# Interface changes in a minibinder against YPL276W

The target was the putative uncharacterized protein YPL276W of Saccharomyces cerevisiae.

Target sequence: MSKGKVLLVLYEGGKHAEEQEKLLGCIENELGIRNFIEEQGYELVTTIDKDPEPTSTVDRELKDAEIVITTPFFPAYISRNRIAEAPNLKLCVTAGVGSDHVDLEAANERKITVTEVTGSNVVSVAEHVMATILVLIRNYNGGHQ

Starting binder: GKHYSRKELKKLFSEVARLAEKAVERLDKDPNLSVDKVRKELQKLIEDAIKRHNMRYKPVIQVWRDPDGPGTNIALNPVN

A model of the two together, with the target as the first chain:
Amino acid sequence: MSKGKVLLVLYEGGKHAEEQEKLLGCIENELGIRNFIEEQGYELVTTIDKDPEPTSTVDRELKDAEIVITTPFFPAYISRNRIAEAPNLKLCVTAGVGSDHVDLEAANERKITVTEVTGSNVVSVAEHVMATILVLIRNYNGGHQ
Amino acid sequence: GKHYSRKELKKLFSEVARLAEKAVERLDKDPNLSVDKVRKELQKLIEDAIKRHNMRYKPVIQVWRDPDGPGTNIALNPVN
């Protein structure tokens, strides 16, 4: 059994992903984090379905997720209603700058950590998202470390 | 417990984002500037911002230089 679920919300890179192997946030490359997440014992679920609540894939997959990762391009909204329906959610990561798509009031009420990764290029952001997830997972899931 | 409005929280998170962007800009402009010095300064600025906003968060801050450029990660952990 996995330790939990990470939901990664992406967009279709299409021709841009064919021309740019390291295009940030596209479904084609998954931020390069699948092996990392699975090595930590977590399940990684990805989607490009950012349709409005309450019936999108985000609504279904967030319900049992512990971590949600969004990107700055066409972000999924982590609304009060979605947070209310996600009792296991502990960490909202933006792979990039911004938290306007997260209901910060609801996140604070639920003691959900909100994080942003700021960087000067696509590759650095992906690597440091992985490092950040590792640090935060250890702090929230672990006992003495 | 502690409740903060959406408007108050947006003010803090926006300030933290601006502080992070400035730190990255400083590292970009001066390749000899110490990452550890910037991290310590950023930590203090964020802690001061949290206090000025009368909020209870524990910040976790990473700052780096990679061959592809500098970056930051800032997590704000709600605390009681």

All structures were computed, and every statement about binding is a prediction from a modelled interface, not a measurement.

## The N-terminal region and the strands

The first mutant, Y4->N with L76->Q, was a far poorer predicted binder than the starting design. In the binder's N-terminal loop, Y4 had rested against target N108, while L76 in strand 2 had paired its backbone with target V114. The mutant could not be placed reliably, leaving the effect of each change unknown.

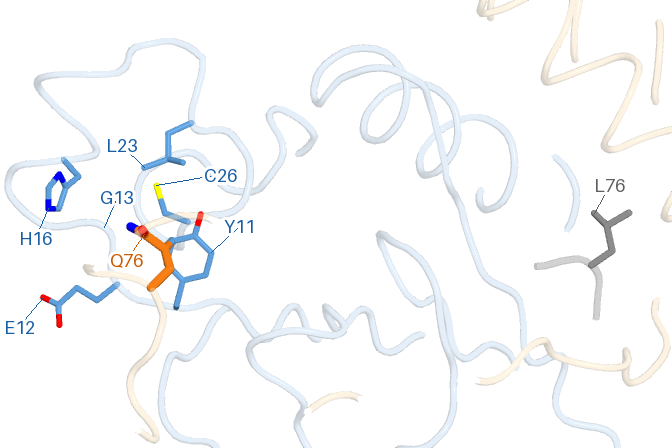
L76->Q near target Y11, H16 and L23, with the old binder laid onto the new pose (old side chain gray, new orange, target residues blue). Dashes in these pictures mark polar contacts in a single prediction; some don't hold up in repeat predictions, and the text doesn't count them.

With W64->F and N77->V, the modelled interface deteriorated. In strand 1, phenylalanine still lay against target H128 but lost tryptophan's hydrogen bond to it and the contact with target V117. Valine gave up asparagine's hydrogen bond to target T113 and only grazed that residue. Either loss could have contributed.

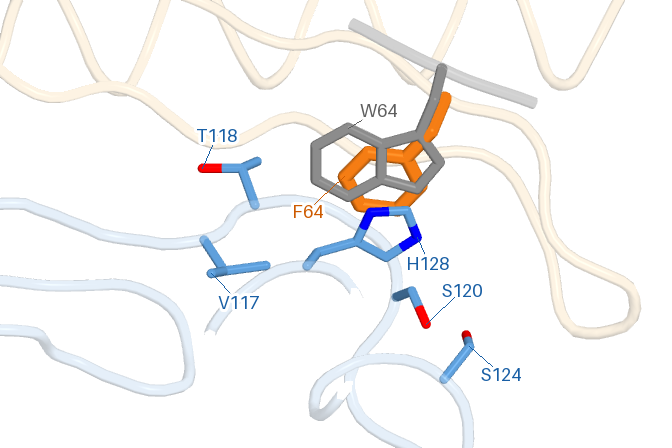
W64->F beside target V117, S124 and H128.

The mutant carrying K10->Y and W64->Y was predicted to bind far worse. It removed the charge in helix 1 that had formed a salt bridge with target D100, along with the indole against target V117 and H128. No dependable pose showed what the tyrosines did instead.

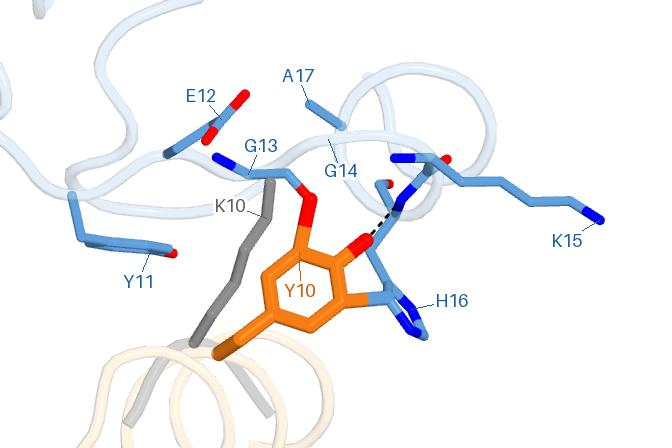
K10->Y near target Y11, K15 and H16, with the old binder laid onto the new pose.

Combining H3->Y with A75->Y gave a much poorer predicted binder. H3 had hydrogen-bonded to target E105, and A75 had sat against target T115 and L136. A ring may have been too bulky for the alanine site, but the paired changes and an uncertain pose left this unproven.

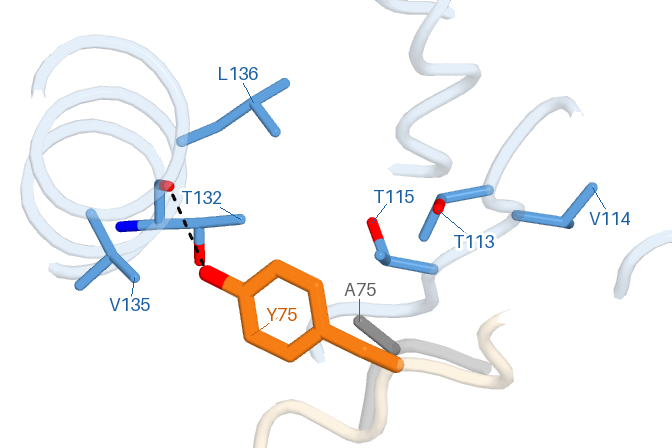
A75->Y among target T115, T132 and L136.

After K2->L and L76->S, the modelled interface deteriorated sharply. K2 had only brushed target N108, whereas L76 belonged to the paired strand. Both mutants with a polar residue at 76 lacked a reliable pose, suggesting that leucine helped support the strand, although neither changed it alone.

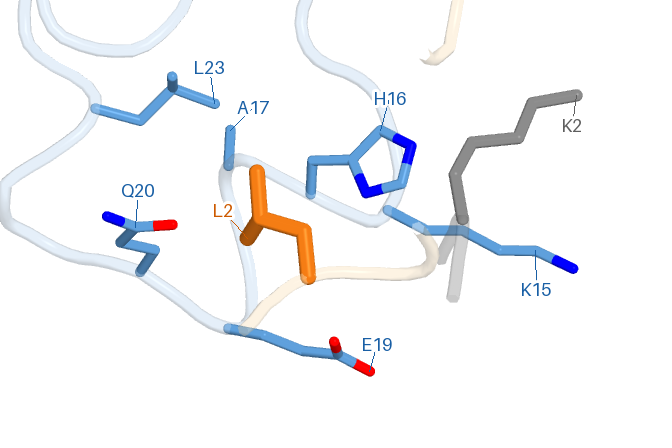
K2->L near target H16, E19 and Q20, with the old binder superposed on the new pose.

I74->V together with N77->I produced a better predicted binder, which became the best design so far. V74 kept the backbone pairing with target E116 and added a backbone hydrogen bond to target T115, while I77 lost the hydrogen bond to target T113. Elsewhere, W64 gained a hydrogen bond to target S124 and K10 lost its salt bridge. A β-branched residue at 77 may have suited the strand, but valine there had been part of a poorer mutant, so branching alone was no explanation.

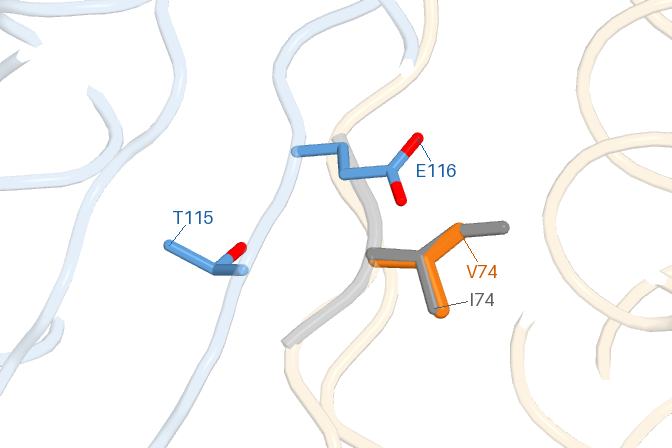
I74->V beside target T115 and E116.

## Around the target's H128 and T132

W64->I with N73->L was predicted to bind far worse than the best design so far. W64 had hydrogen-bonded to target S124 and H128, and N73 in strand 2 to target T115 and T132. Neither aliphatic side chain could form such bonds, and the model found no trustworthy arrangement.

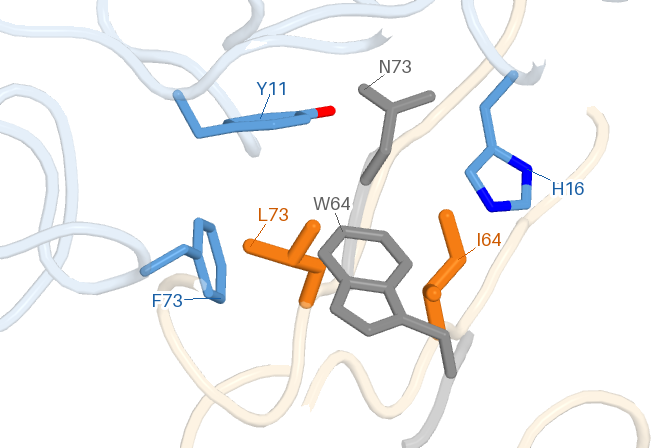
N73->L and W64->I with target Y11, H16 and F73, the old binder overlaid on the new pose.

The triple mutant K10->L, D68->L and N73->K was a much poorer predicted binder. K10 had been marginal by this stage, but loop residue D68 had touched target V123 and made a backbone hydrogen bond to target N121. Lysine may have been too long or too charged for the site by target T132, though the pose was too uncertain to tell.

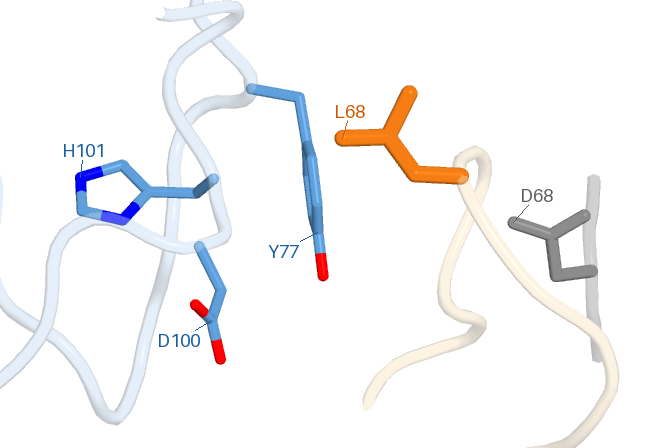
D68->L near target Y77, D100 and H101, with the old binder laid onto the new pose.

With K10->M, P70->Q and V74->Q, the modelled interface deteriorated severely. P70 and V74 had paired through their backbones with target S120 and E116, respectively. Flexible glutamines may have held the strand in shape less well, but no reliable complex was available to confirm this.

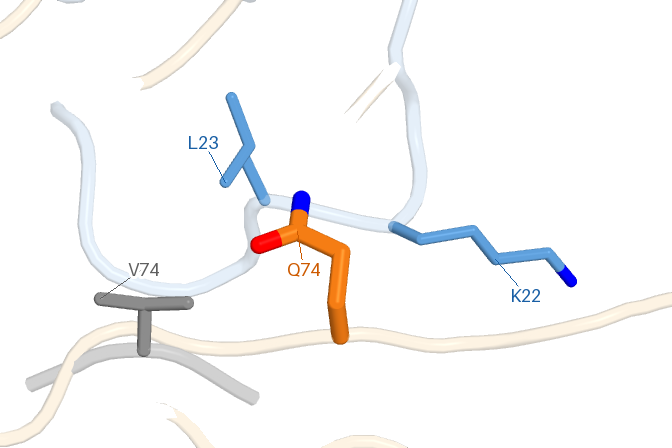
V74->Q near target K22 and L23, with the old binder superposed on the new pose.

E21->K, Q43->K and N73->L were together predicted to bind better, and all were carried forward. L73 exchanged asparagine's hydrogen bonds for packing against target T115, V117 and T132, whose methyl groups offer a nonpolar surface. K21 in helix 1 lost glutamate's contact with target V97, and position 43 in helix 2 made no lasting contact before or after. I77 also settled against target T113. The leucine was a plausible contributor, although it was not isolated and had fared badly alongside I64.

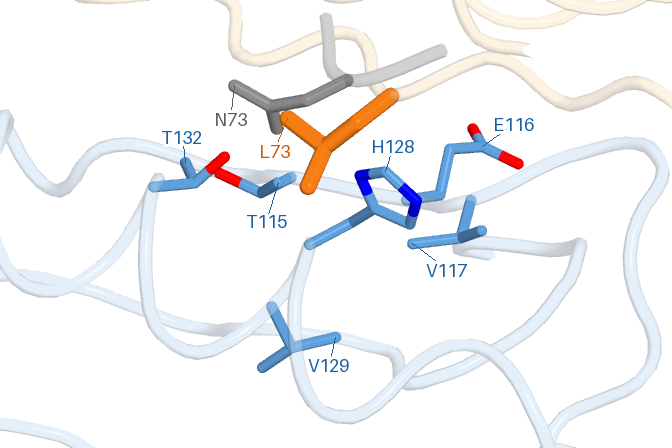
N73->L among target T115, V117 and T132.

A20->T with W64->H gave a poorer predicted binder than this new best design. T20 in helix 1 made fuller contact with target T118, but the smaller ring at 64 kept only target H128 and no longer reached target V117. Binder H3 also lost its hold on target E105. These losses apparently outweighed the gains, which included a salt bridge from D68 to target K22.

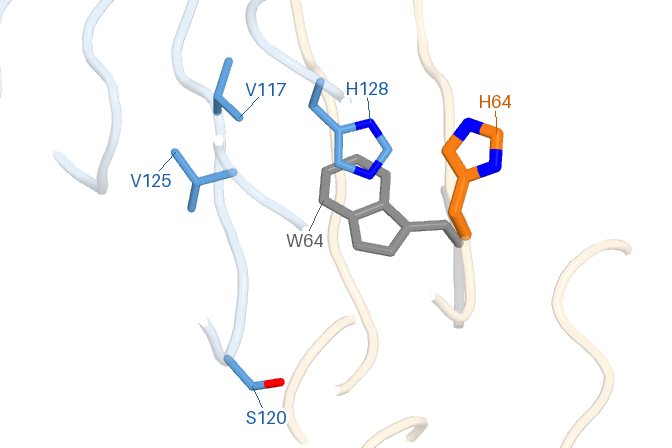
W64->H beside target V117, V125 and H128.

With W64->F and L73->V, the modelled interface improved slightly, and both changes were kept. F64 lay against target H128 without reaching target V117, while V73 retained target V117 and T132 but lost T115. D66 gained a hydrogen bond to target H128, and A75 gained contact with target L136. The smaller pair may have let the strands sit closer. Since F64 had earlier appeared in a poorer mutant, its value probably depended on its neighbours.

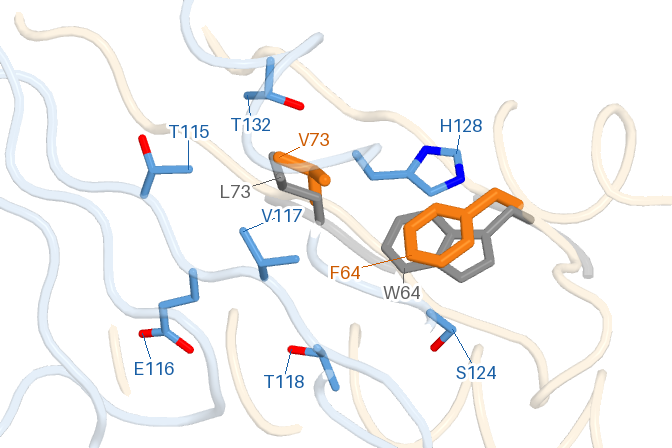
L73->V and W64->F facing target V117, H128 and T132.

The mutant H53->Q with V73->L was predicted to bind far worse than the best design so far. Neither residue at 53, in helix 2, made steady contact with the target. Leucine now lay against target T115, V129 and I133 instead of V117 and T132, and both F64 and D66 lost their contacts with target H128. This suggested a shifted fit. Leucine had done well beside W64 but not beside I64 or F64, although an effect of Q53 on the fold could not be excluded.

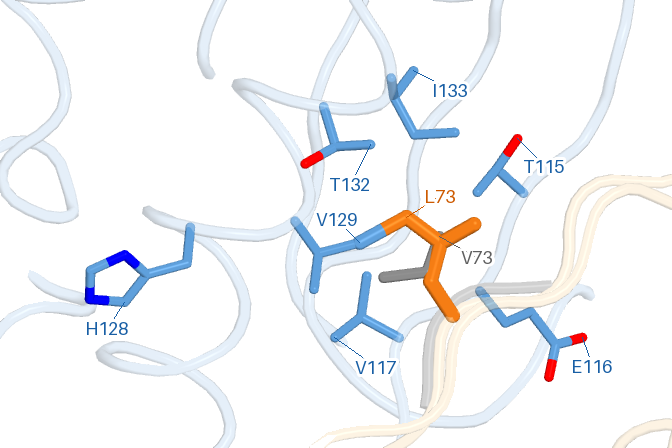
V73->L among target T115, V117, V129, T132 and I133.

## The strands and the flanking helix

Q62->P combined with V79->I was a poorer predicted binder. Proline removed the hydrogen bond from strand 1 to target T132, whereas loop position 79 only skimmed target K111 with either residue. L76 also lost its backbone pairing with target V114, consistent with proline, which lacks an amide hydrogen, distorting the sheet.

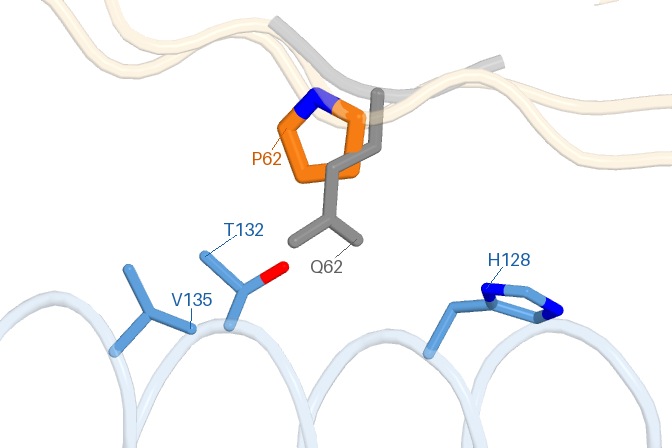
Q62->P beside target H128, T132 and V135.

H3->N and R6->Y left the modelled interface essentially unchanged and were not kept. N3 lost histidine's hydrogen bond and packing with target E105. In helix 1, replacing R6 removed a salt bridge to target D103, but also a like charge near target R80. These effects may have cancelled, helped by new contacts such as P78 against target T113.

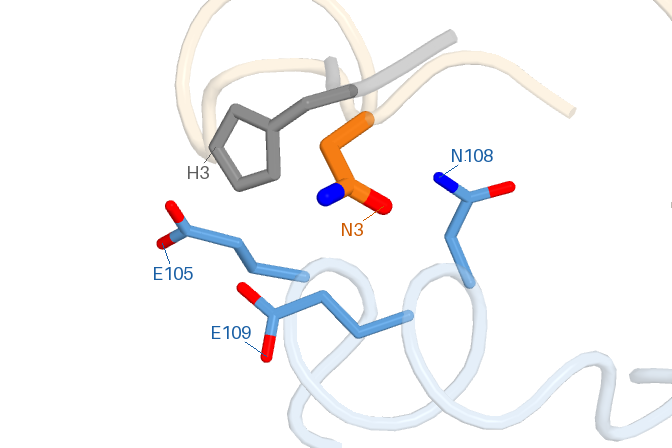
H3->N near target E105, N108 and E109.

A17->S with A75->G was predicted to bind about equally well, so the best design so far stood. Serine in helix 1 added a hydrogen bond to target E116, while glycine lacked the methyl group that had met target T115 and L136. P70 also lost its pairing with target S120. Gains and losses appeared to balance.

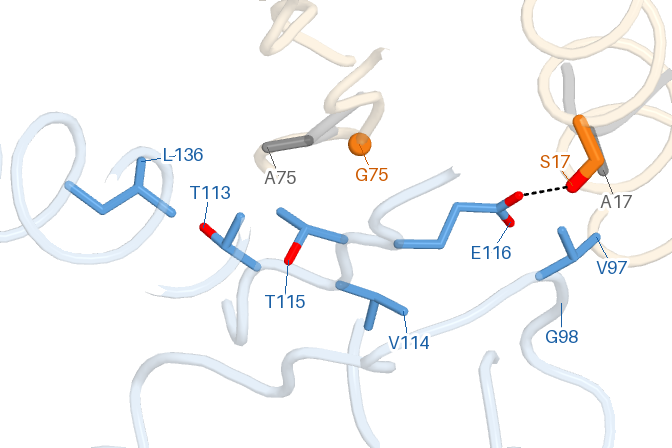
A75->G and A17->S with target T115, E116 and L136.

## The interface as a whole

The overall best design carried E21->K, Q43->K, W64->F, N73->V, I74->V and N77->I. It was predicted to bind far better than the starting design, and its interface was modelled with confidence.

Final binder: GKHYSRKELKKLFSEVARLAKKAVERLDKDPNLSVDKVRKELKKLIEDAIKRHNMRYKPVIQVFRDPDGPGTVVALIPVN

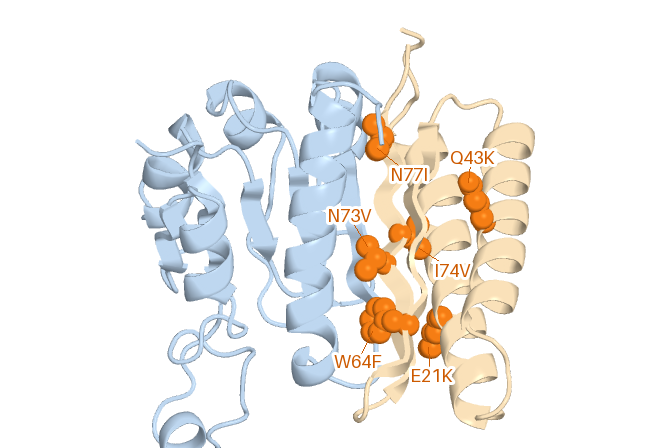
The final complex, with the target pale blue, the binder pale orange and side chains differing from the start as orange spheres.

The predictions favored a binder strand whose positions 70, 72, 74 and 76 paired through the backbone with target S120, T118, E116 and V114. Along it they favored nonpolar side chains: valine at 73 against target V117 and T132, valine at 74, a small residue at 75, leucine at 76 and isoleucine at 77 against target T113. On strand 1, tryptophan or phenylalanine at 64 suited target H128, with F64 and V73 the best pairing tried, while Q62 and D66 supplied hydrogen bonds. Binder L9 and F13 covered target L104 but were never varied.

Changes to avoid, on the evidence of combined mutants, were polar residues at 76, glutamine at 70 or 74, tyrosine at 75, proline at 62, lysine at 73, leucine at 73 without W64, and isoleucine, histidine or tyrosine at 64. The salt bridges from binder positions 6 and 10 appeared dispensable for predicted binding.